# Minibinder design against a pyridoxamine 5'-phosphate oxidase family protein

Target, from Chitinophagales: MSIKQLSDISKAMRNLDICMLTTVTNNGMLISRPMSNNRDVEYDGNSYFFTTDDTDMFKNLFENSAVNLTYIDAEQQLYISVTGKAKLIQNKTKLESHWVDELKQWYPEGINQRGIAMIHVKASRIKYWDKMEEGEIKKSLLSGKN

Starting binder: MKIEMTPKKQRKFGTVVEYYTENYPEDAEKYKTPEKQLEFSKELAEKGGEYEKRIYRYVKEAFQ

Modelled complex:
């Protein structure tokens, strides 16, 4: 079954615990790191990740909001590339609205953890490779829900 | 003109506006211009945590 819709992307992402987030460094290079994927939510073009404001990732995103998220399911031969922009969130009300208790294992003090922040990635382009097929989610499906 | 806005200064100003828009949307009038943003970033640094102090330093360095 080929990927044709955002819901197909969401199903694929729900199989994966980890994605790779790529940011732009201050000298214009690309650097990537693993991020925990929230398998419990249906993907609507928005991804949210908790972090702290002392990480290189956070500092890079402050200067350059361009990002890529990469999802790889090698067993299914499925590869997803999300192009987007990141917003840096430290507003407590916004953090609280996305908090889940499982995060306490990394942030024992919850939203009161020193330097706690959240990265909101809004997708602008989603490309995929599903075995022998290659495609892109139509932009109208993203803009209608954003 | 109090602060001359070179392309580099304009980019740095816009970077801070993006952050404040997301995190302090109710205070939009306080960071609309470089002069106001400098004042607002200083106010936040006096009340806030380490990241607000880093932003104030960033803004101050950008406009000097």
């Amino acid at each position: 079954m080929s990927i044709k819709q955002l819901s197909d992307i969401s199903k694929a992402m729900r199989n994966l615990d980890i994605c790779m987030l790529t940011t732009v460094t201050n000298n214009g290079m690309l650097i990537s790191r693993p991020m925990s994927n929230n398998r419990d939510v249906e993907y609507d073009g928005n991804s949210y990740f908790f972090t702290t404001d002392d990480t290189d990732m956070f500092k890079n995103l402050f200067e350059n909001s361009a990002v890529n998220l990469t999802y790889i399911d090698a067993e299914q031969q499925l590869y997803i590339s999300v192009t987007g922009k990141a917003k840096l969130i430290q507003n407590k009300t916004k953090l609280e609205s996305h908090w889940v208790d499982e995060l306490k294992q990394w942030y024992p003090e919850g939203i009161n953890q020193r330097g706690i922040a959240m990265i909101h990635v809004k997708a602008s382009r989603i490309k995929y490779w599903d075995k022998m097929e290659e495609g892109e989610i139509k932009k109208s499906l993203l803009s209608g829900k954003n | 003109m109090k602060i001359e806005m070179t392309p580099k200064k304009q980019r740095k100003f816009g970077t801070v506006v993006e952050y404040y828009t997301e995190n302090y949307p109710e205070d939009a009038e306080k960071y609309k211009t470089p002069e106001k943003q400098l004042e607002f970033s200083k106010e936040l640094a006096e009340k806030g945590g380490e990241y607000e102090k880093r932003i104030y330093r960033y803004v101050k360095e950008a406009f000097q």

Every structure and outcome described here is a model's prediction, not an experimental measurement.

## 1. Candidate K32F

K32, in the binder's second helix, makes no steady contact with the target. If the binder carries K32F, it is predicted to bind about as strongly as before. The phenylalanine finds no partner either, which probably explains the indifference, although binder Y51 loses contact with target F62. The starting design remains the running best.

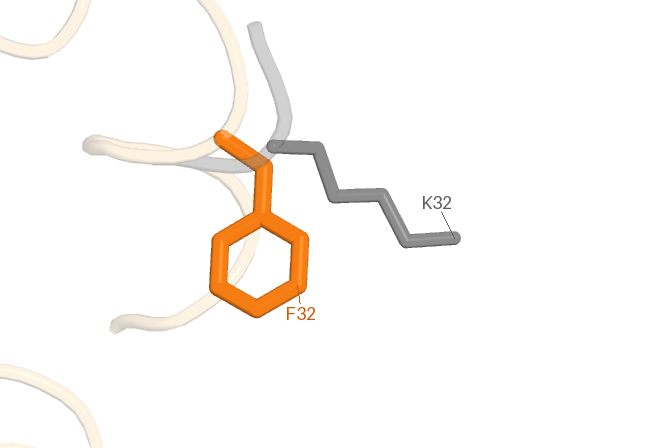
K32F, with the old side chain gray and the new one orange; target residues, blue in these close-ups, are too distant to appear. The close-ups each come from a single predicted structure, whose polar contacts are dashed; the discussion ignores those that don't recur across predictions.

## 2. Candidate T15S+E18I+Y51R

In the binder's first helix, T15 rests against target F62 and E18 has no steady partner. Y51, in the fourth helix, touches target D53, F58 and F62. With T15S+E18I+Y51R, predicted binding comes out stronger than for the running best.

S15 adds a hydrogen bond to the backbone of target F62, R51 bonds to that of target Q90, and I18 stays unengaged. Binder K12 also gains a salt bridge to target E63. The new polar contacts may account for the gain, but no single replacement can be credited. All three are carried forward.

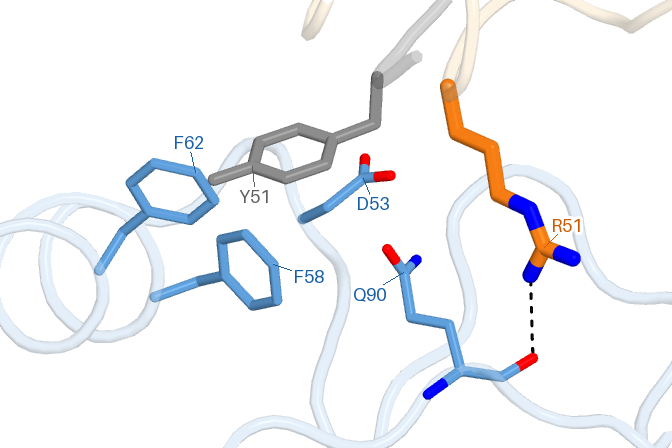
Y51R beside target D53, F58, F62 and Q90.

## 3. Candidate E50D+R54Q+Y58H

Along the binder's fourth helix, E50 grazes target R114, R54 lies against target D53, and Y58 touches target F62 and hydrogen-bonds to E63. The E50D+R54Q+Y58H variant is predicted to engage the target less strongly than the running best. It has no reliable bound structure, so the cause is uncertain, though each new side chain has a shorter reach. The candidate is dropped.

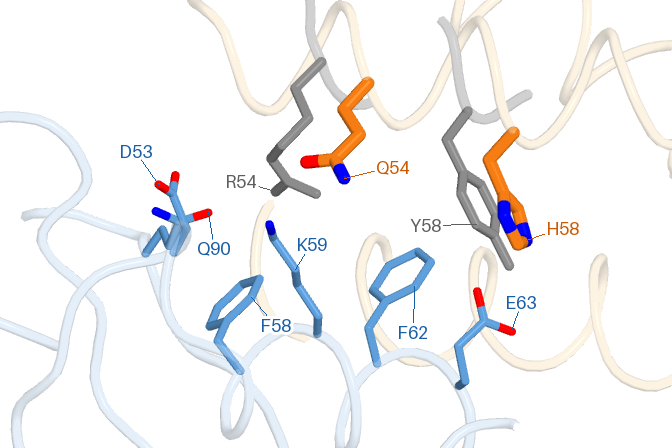
Y58H and R54Q near target D53, F58, K59, F62, E63 and Q90.

## 4. Candidate R51S

Binder R51 lies against target Q90 and hydrogen-bonds to its backbone. R51S is expected to strengthen the complex greatly.

The serine bonds to target D53 instead. Far along the interface, binder K8 and K12 gain hydrogen bonds to target N26, while binder E22 and Y58 give up some contacts. Such distant changes suggest that the smaller side chain lets the whole binder settle differently. This becomes the running best.

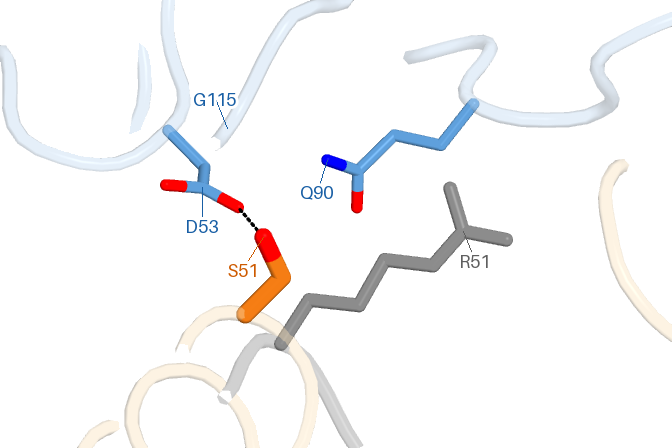
R51S with target D53, Q90 and G115.

## 5. Candidate R11E+R54W+I55L

Binder R11, in the first helix, only brushes target E63. R54 touches target D54 and forms a salt bridge with D53, and I55 sits against target F58 and F62. In the prediction, R11E+R54W+I55L looks like a large step backward.

E11 has no steady partner, W54 turns to target K59 and F62, and L55 keeps only F62. Binder K8 and K12 also let go of target N26. Removing positive charge beside acidic target residues is a plausible cause, as is the altered fit at position 55. None of these replacements is kept.

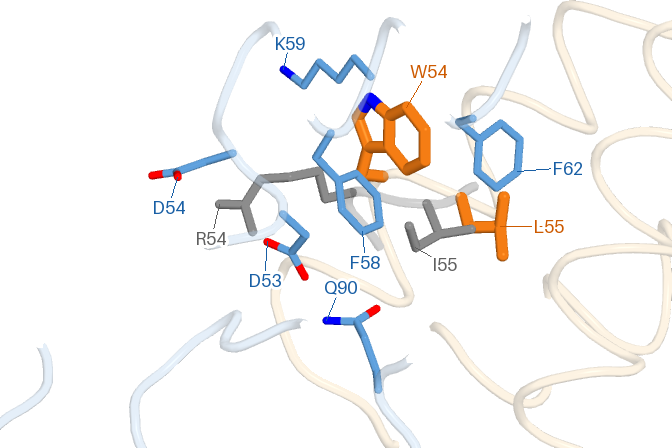
R54W and I55L among target D53, D54, F58, K59 and F62.

## 6. Candidate K8I+S15N+S51G

Binder K8 hydrogen-bonds to the backbone of target N26, S15 to the backbone of target L61, F62, N64 and S65, and S51 to target D53. If the binder carries K8I+S15N+S51G, it is predicted to bind far less strongly.

No dependable placement emerges. Isoleucine and glycine cannot form side-chain hydrogen bonds, and asparagine may be too large for the serine's niche, but these effects cannot be separated. The running best stands.

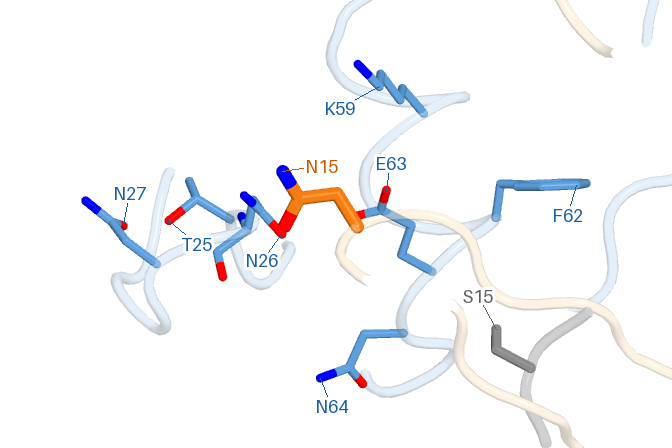
S15N, laid onto the earlier design's pose, near target N26, F62, E63 and N64.

## 7. Candidate F13Y

F13 belongs to the binder's first helix and has no steady target contact. With F13Y, computed binding comes out far weaker than for the running best, and the binder's position becomes uncertain. Interface contacts do not explain this. One possibility is that the added hydroxyl disturbs the binder's own packing. Phenylalanine is retained.

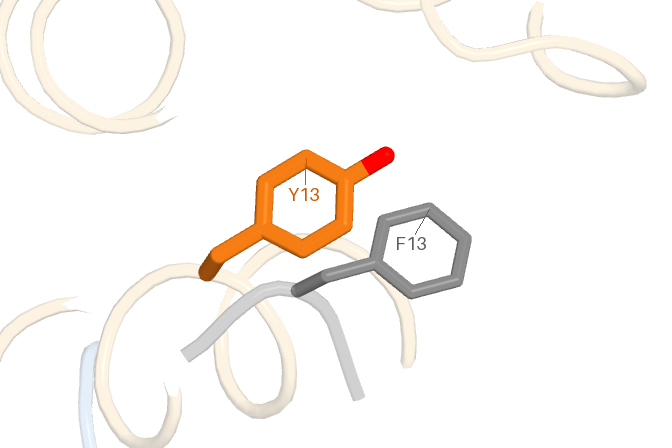
F13Y, laid onto the earlier design's pose, with no target residue near enough to draw.

## 8. Candidate G14E+V16Q+S51R

In the binder's first helix, G14 has no steady partner and V16 touches target F62, while S51 in the fourth bonds to target D53. The G14E+V16Q+S51R variant is predicted to engage the target more strongly than the running best.

Q16 stays against target F62 and adds a backbone-to-backbone hydrogen bond with it, and R51 recovers the bond to target Q90. Binder S15, I18 and Y19 gain contacts with target N64, K87 and Q90, respectively. E14 has no steady partner, but may stabilize the helix better than glycine. Since removing R51 helped in candidate 4, either its value depends on context or the other replacements outweigh its cost. All three are carried forward.

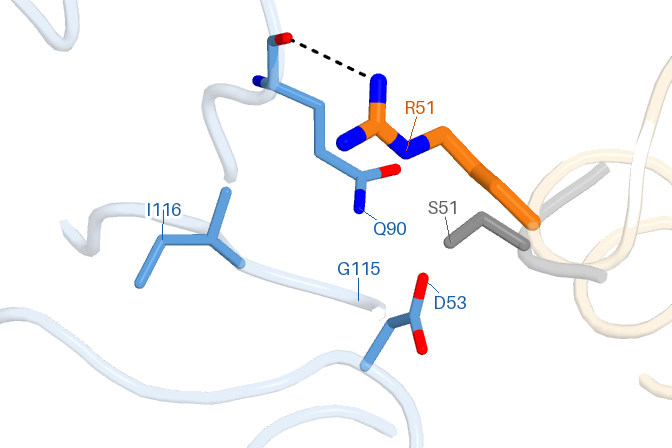
S51R beside target D53, Q90, G115 and I116.

## 9. Candidate Q16I+E22W+E50S

Binder Q16 contacts target F62. E22, in the first helix, touches target I89 and forms a salt bridge with K94, and E50 forms another with target R114. Q16I+E22W+E50S is expected to weaken the complex greatly.

I16 still touches target F62 but lacks the backbone bond. W22 leans on target K87 and bonds to K94 through backbone, while S50 scarcely reaches R114. The lost salt bridges probably contribute, and the candidate is set aside.

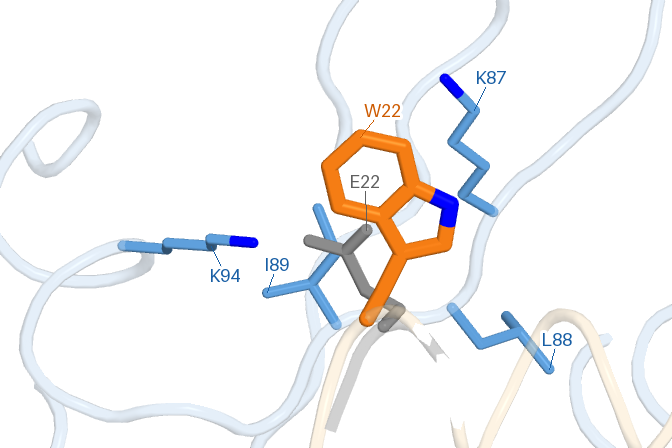
E22W with target K87, L88, I89 and K94.

## 10. Candidate K8E+E50R+R51S

Binder K8 and R51 bond to the backbone of target N26 and Q90, respectively, and E50 pairs with target R114. As modelled, K8E+E50R+R51S looks like a major setback.

The complex cannot be placed with confidence. R50 would face another positive charge, and E8 cannot donate the lysine's hydrogen bond. These changes could mask any benefit from serine at position 51. The running best is unchanged.

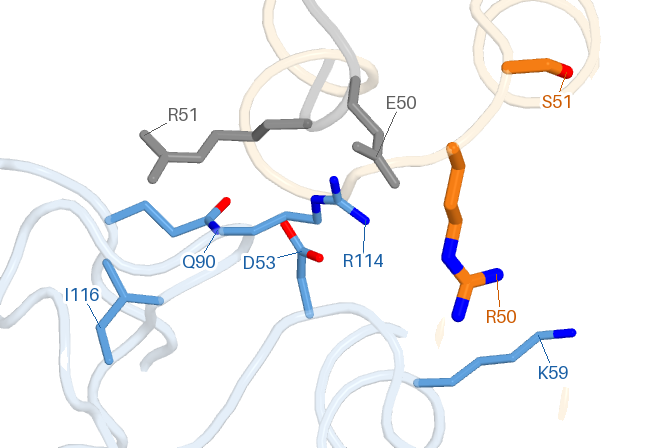
R51S and E50R, laid onto the earlier design's pose, near target D53, Q90 and R114.

## 11. Candidate K12Y+R51N+I55H

Binder K12, in the first helix, links target N26 and E63 through a hydrogen bond and a salt bridge. R51 bonds to target Q90, and I55 meets target F58 and F62. If the binder carries K12Y+R51N+I55H, it is predicted to bind far less strongly.

No trustworthy structure results. Losing the charge at position 12 and putting a polar ring against the target's phenylalanines are both plausible costs. The candidate is discarded.

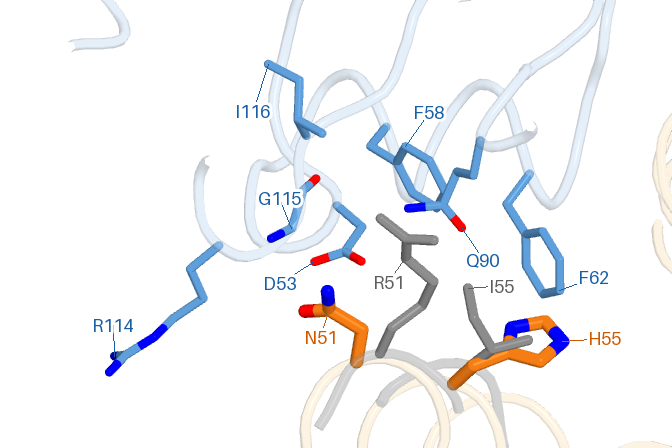
R51N and I55H, laid onto the earlier design's pose, near target D53, F58, F62 and Q90.

## 12. Candidate K8E+K12Q+I55E

Binder K8 and K12 both hold target N26, K12 also pairs with target E63, and I55 covers target F58 and F62. With K8E+K12Q+I55E, predicted binding comes out far weaker than for the running best.

E8 and Q12 make only glancing contacts, E55 keeps just F62, and binder R51 loses its bond to target Q90. The lysines' lost bonds and a carboxylate beside an aromatic patch likely outweigh new contacts, such as binder Q16 bonding to target E63. Nothing is carried forward.

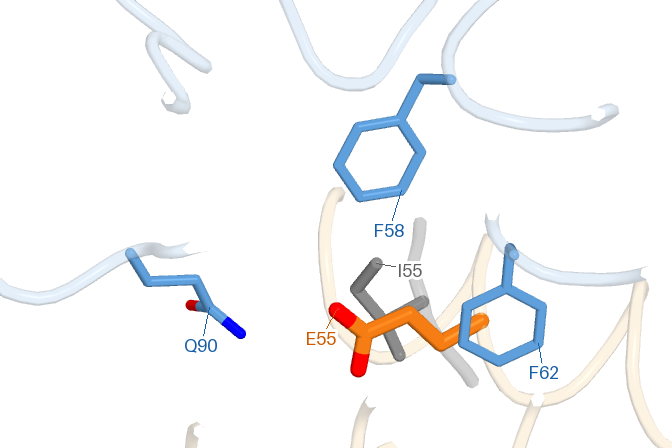
I55E beside target F58, F62 and Q90.

## 13. Candidate Y58H

Binder Y58 lies against target F58, K59 and F62 and hydrogen-bonds to the backbone of D53. The Y58H variant is predicted to engage the target far less strongly than the running best.

Histidine keeps the hydrogen bond and both aromatic neighbors but loses target K59. Binder R54 also leaves target D54 and approaches the like-charged R114. This lone replacement suggests that the hydrogen bond is insufficient without the larger, less polar ring. Tyrosine stays.

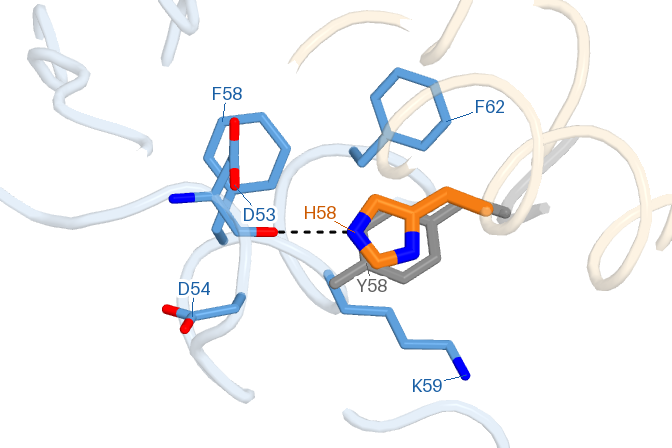
Y58H among target D53, D54, F58, K59 and F62.

## 14. Candidate K8S+R51V+Y58F

Binder K8, R51 and Y58 hydrogen-bond to the backbone of target N26, Q90 and D53, respectively. K8S+R51V+Y58F is expected to weaken the complex.

S8 has no steady contact, and V51 only skims the target. The new phenylalanine preserves the tyrosine's packing against target F58, K59 and F62, but has no hydroxyl to bond to D53. The missing hydrogen bonds probably share the blame, and the running best stands.

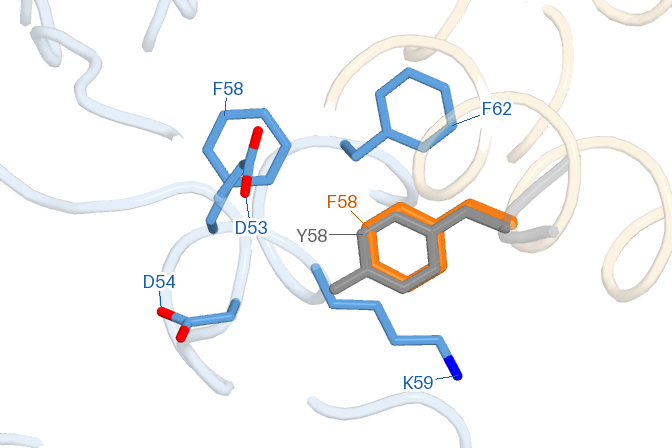
Y58F near target D53, D54, F58, K59 and F62.

## 15. Candidate K12I+Y19I+Y58R

Binder K12 links target N26 and E63. Y19, in the first helix, touches target F62 and L88 and bonds to Q90, while Y58 sits against target F58, K59 and F62. By prediction, K12I+Y19I+Y58R looks like a large step backward.

The binder has no well-defined position. The isoleucines cannot replace the polar contacts, and R58 may be repelled by target K59, though neither explanation is isolated. The candidate is dropped.

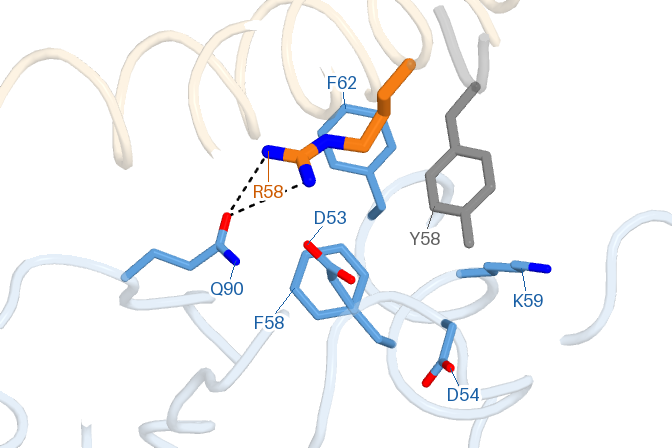
Y58R, laid onto the earlier design's pose, near target D53, F58, K59 and F62.

## 16. Candidate K8E+S15L+K32A

Binder K8 bonds to target N26, S15 bonds to the target backbone between L61 and S65, and K32 has no steady partner. If the binder carries K8E+S15L+K32A, it is predicted to bind far less strongly.

E8 and A32 make no steady contact. L15 touches target E63, N64 and S65 without hydrogen bonding, and binder K12 loses both N26 and E63. Because position 32 tolerated phenylalanine, positions 8 and 15 are the likelier causes. These replacements are not kept.

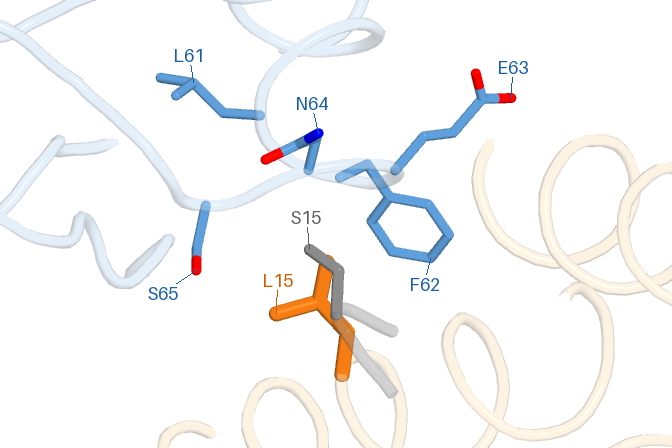
S15L with target L61, F62, E63, N64 and S65.

## 17. Candidate K12Y+I55W+Y58I

Binder K12 pairs with target E63 and bonds to N26, while I55 and Y58 share target F58 and F62. With K12Y+I55W+Y58I, computed binding comes out far weaker than for the running best.

No reliable complex is obtained. Y12 cannot form the salt bridge, and exchanging aliphatic and aromatic shapes at positions 55 and 58 may spoil their fit. The running best is retained.

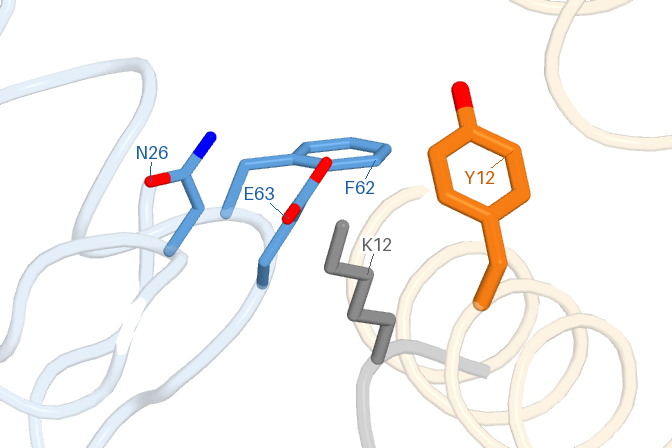
K12Y, laid onto the earlier design's pose, near target N26, F62 and E63.

## The best design and what the target favors

The overall best is candidate 8, which differs from the start by G14E+T15S+V16Q+E18I+Y51R. It is predicted to bind far more strongly, through a confidently modelled interface.

Final binder: MKIEMTPKKQRKFESQVIYYTENYPEDAEKYKTPEKQLEFSKELAEKGGEREKRIYRYVKEAFQ

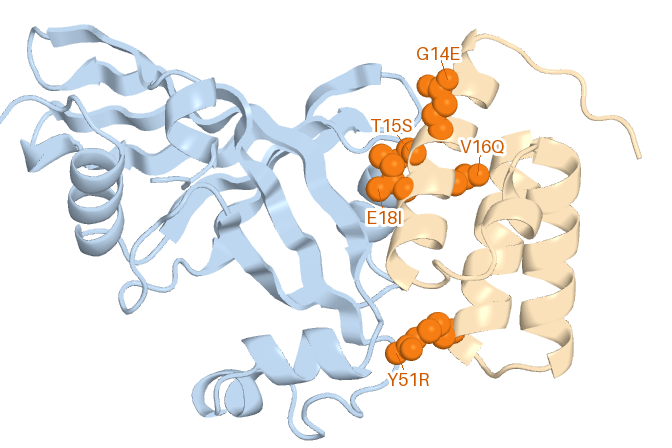
The final complex, with the target pale blue, the binder pale orange and the side chains that differ from the start as orange spheres.

The predictions favor a binder whose first and fourth helices surround target F62. Binder Q16, Y19, I55, Y58 and V59 all touch it. The case for tyrosine at position 58 is the clearest, as it offers both a broad ring and a hydrogen bond. Position 15 appears to need a small hydroxyl-bearing side chain, preferably serine, for the neighboring target backbone.

Around this center, the predictions favor polar and charged partners: binder K8 and K12 for target N26, K12 for E63, E22 for K94, E50 for R114 and R54 for D53. Binder Y19 and N23 hydrogen-bond around target Q90. Position 51 can use arginine toward target Q90 or serine toward D53. Most of these preferences rest on combined replacements and remain inferences.

The predictions argue against removing or reversing those charges, enlarging S15, placing polar residues at position 55, or putting histidine at 58. They also favor keeping binder F13, even though it makes no steady contact with the target.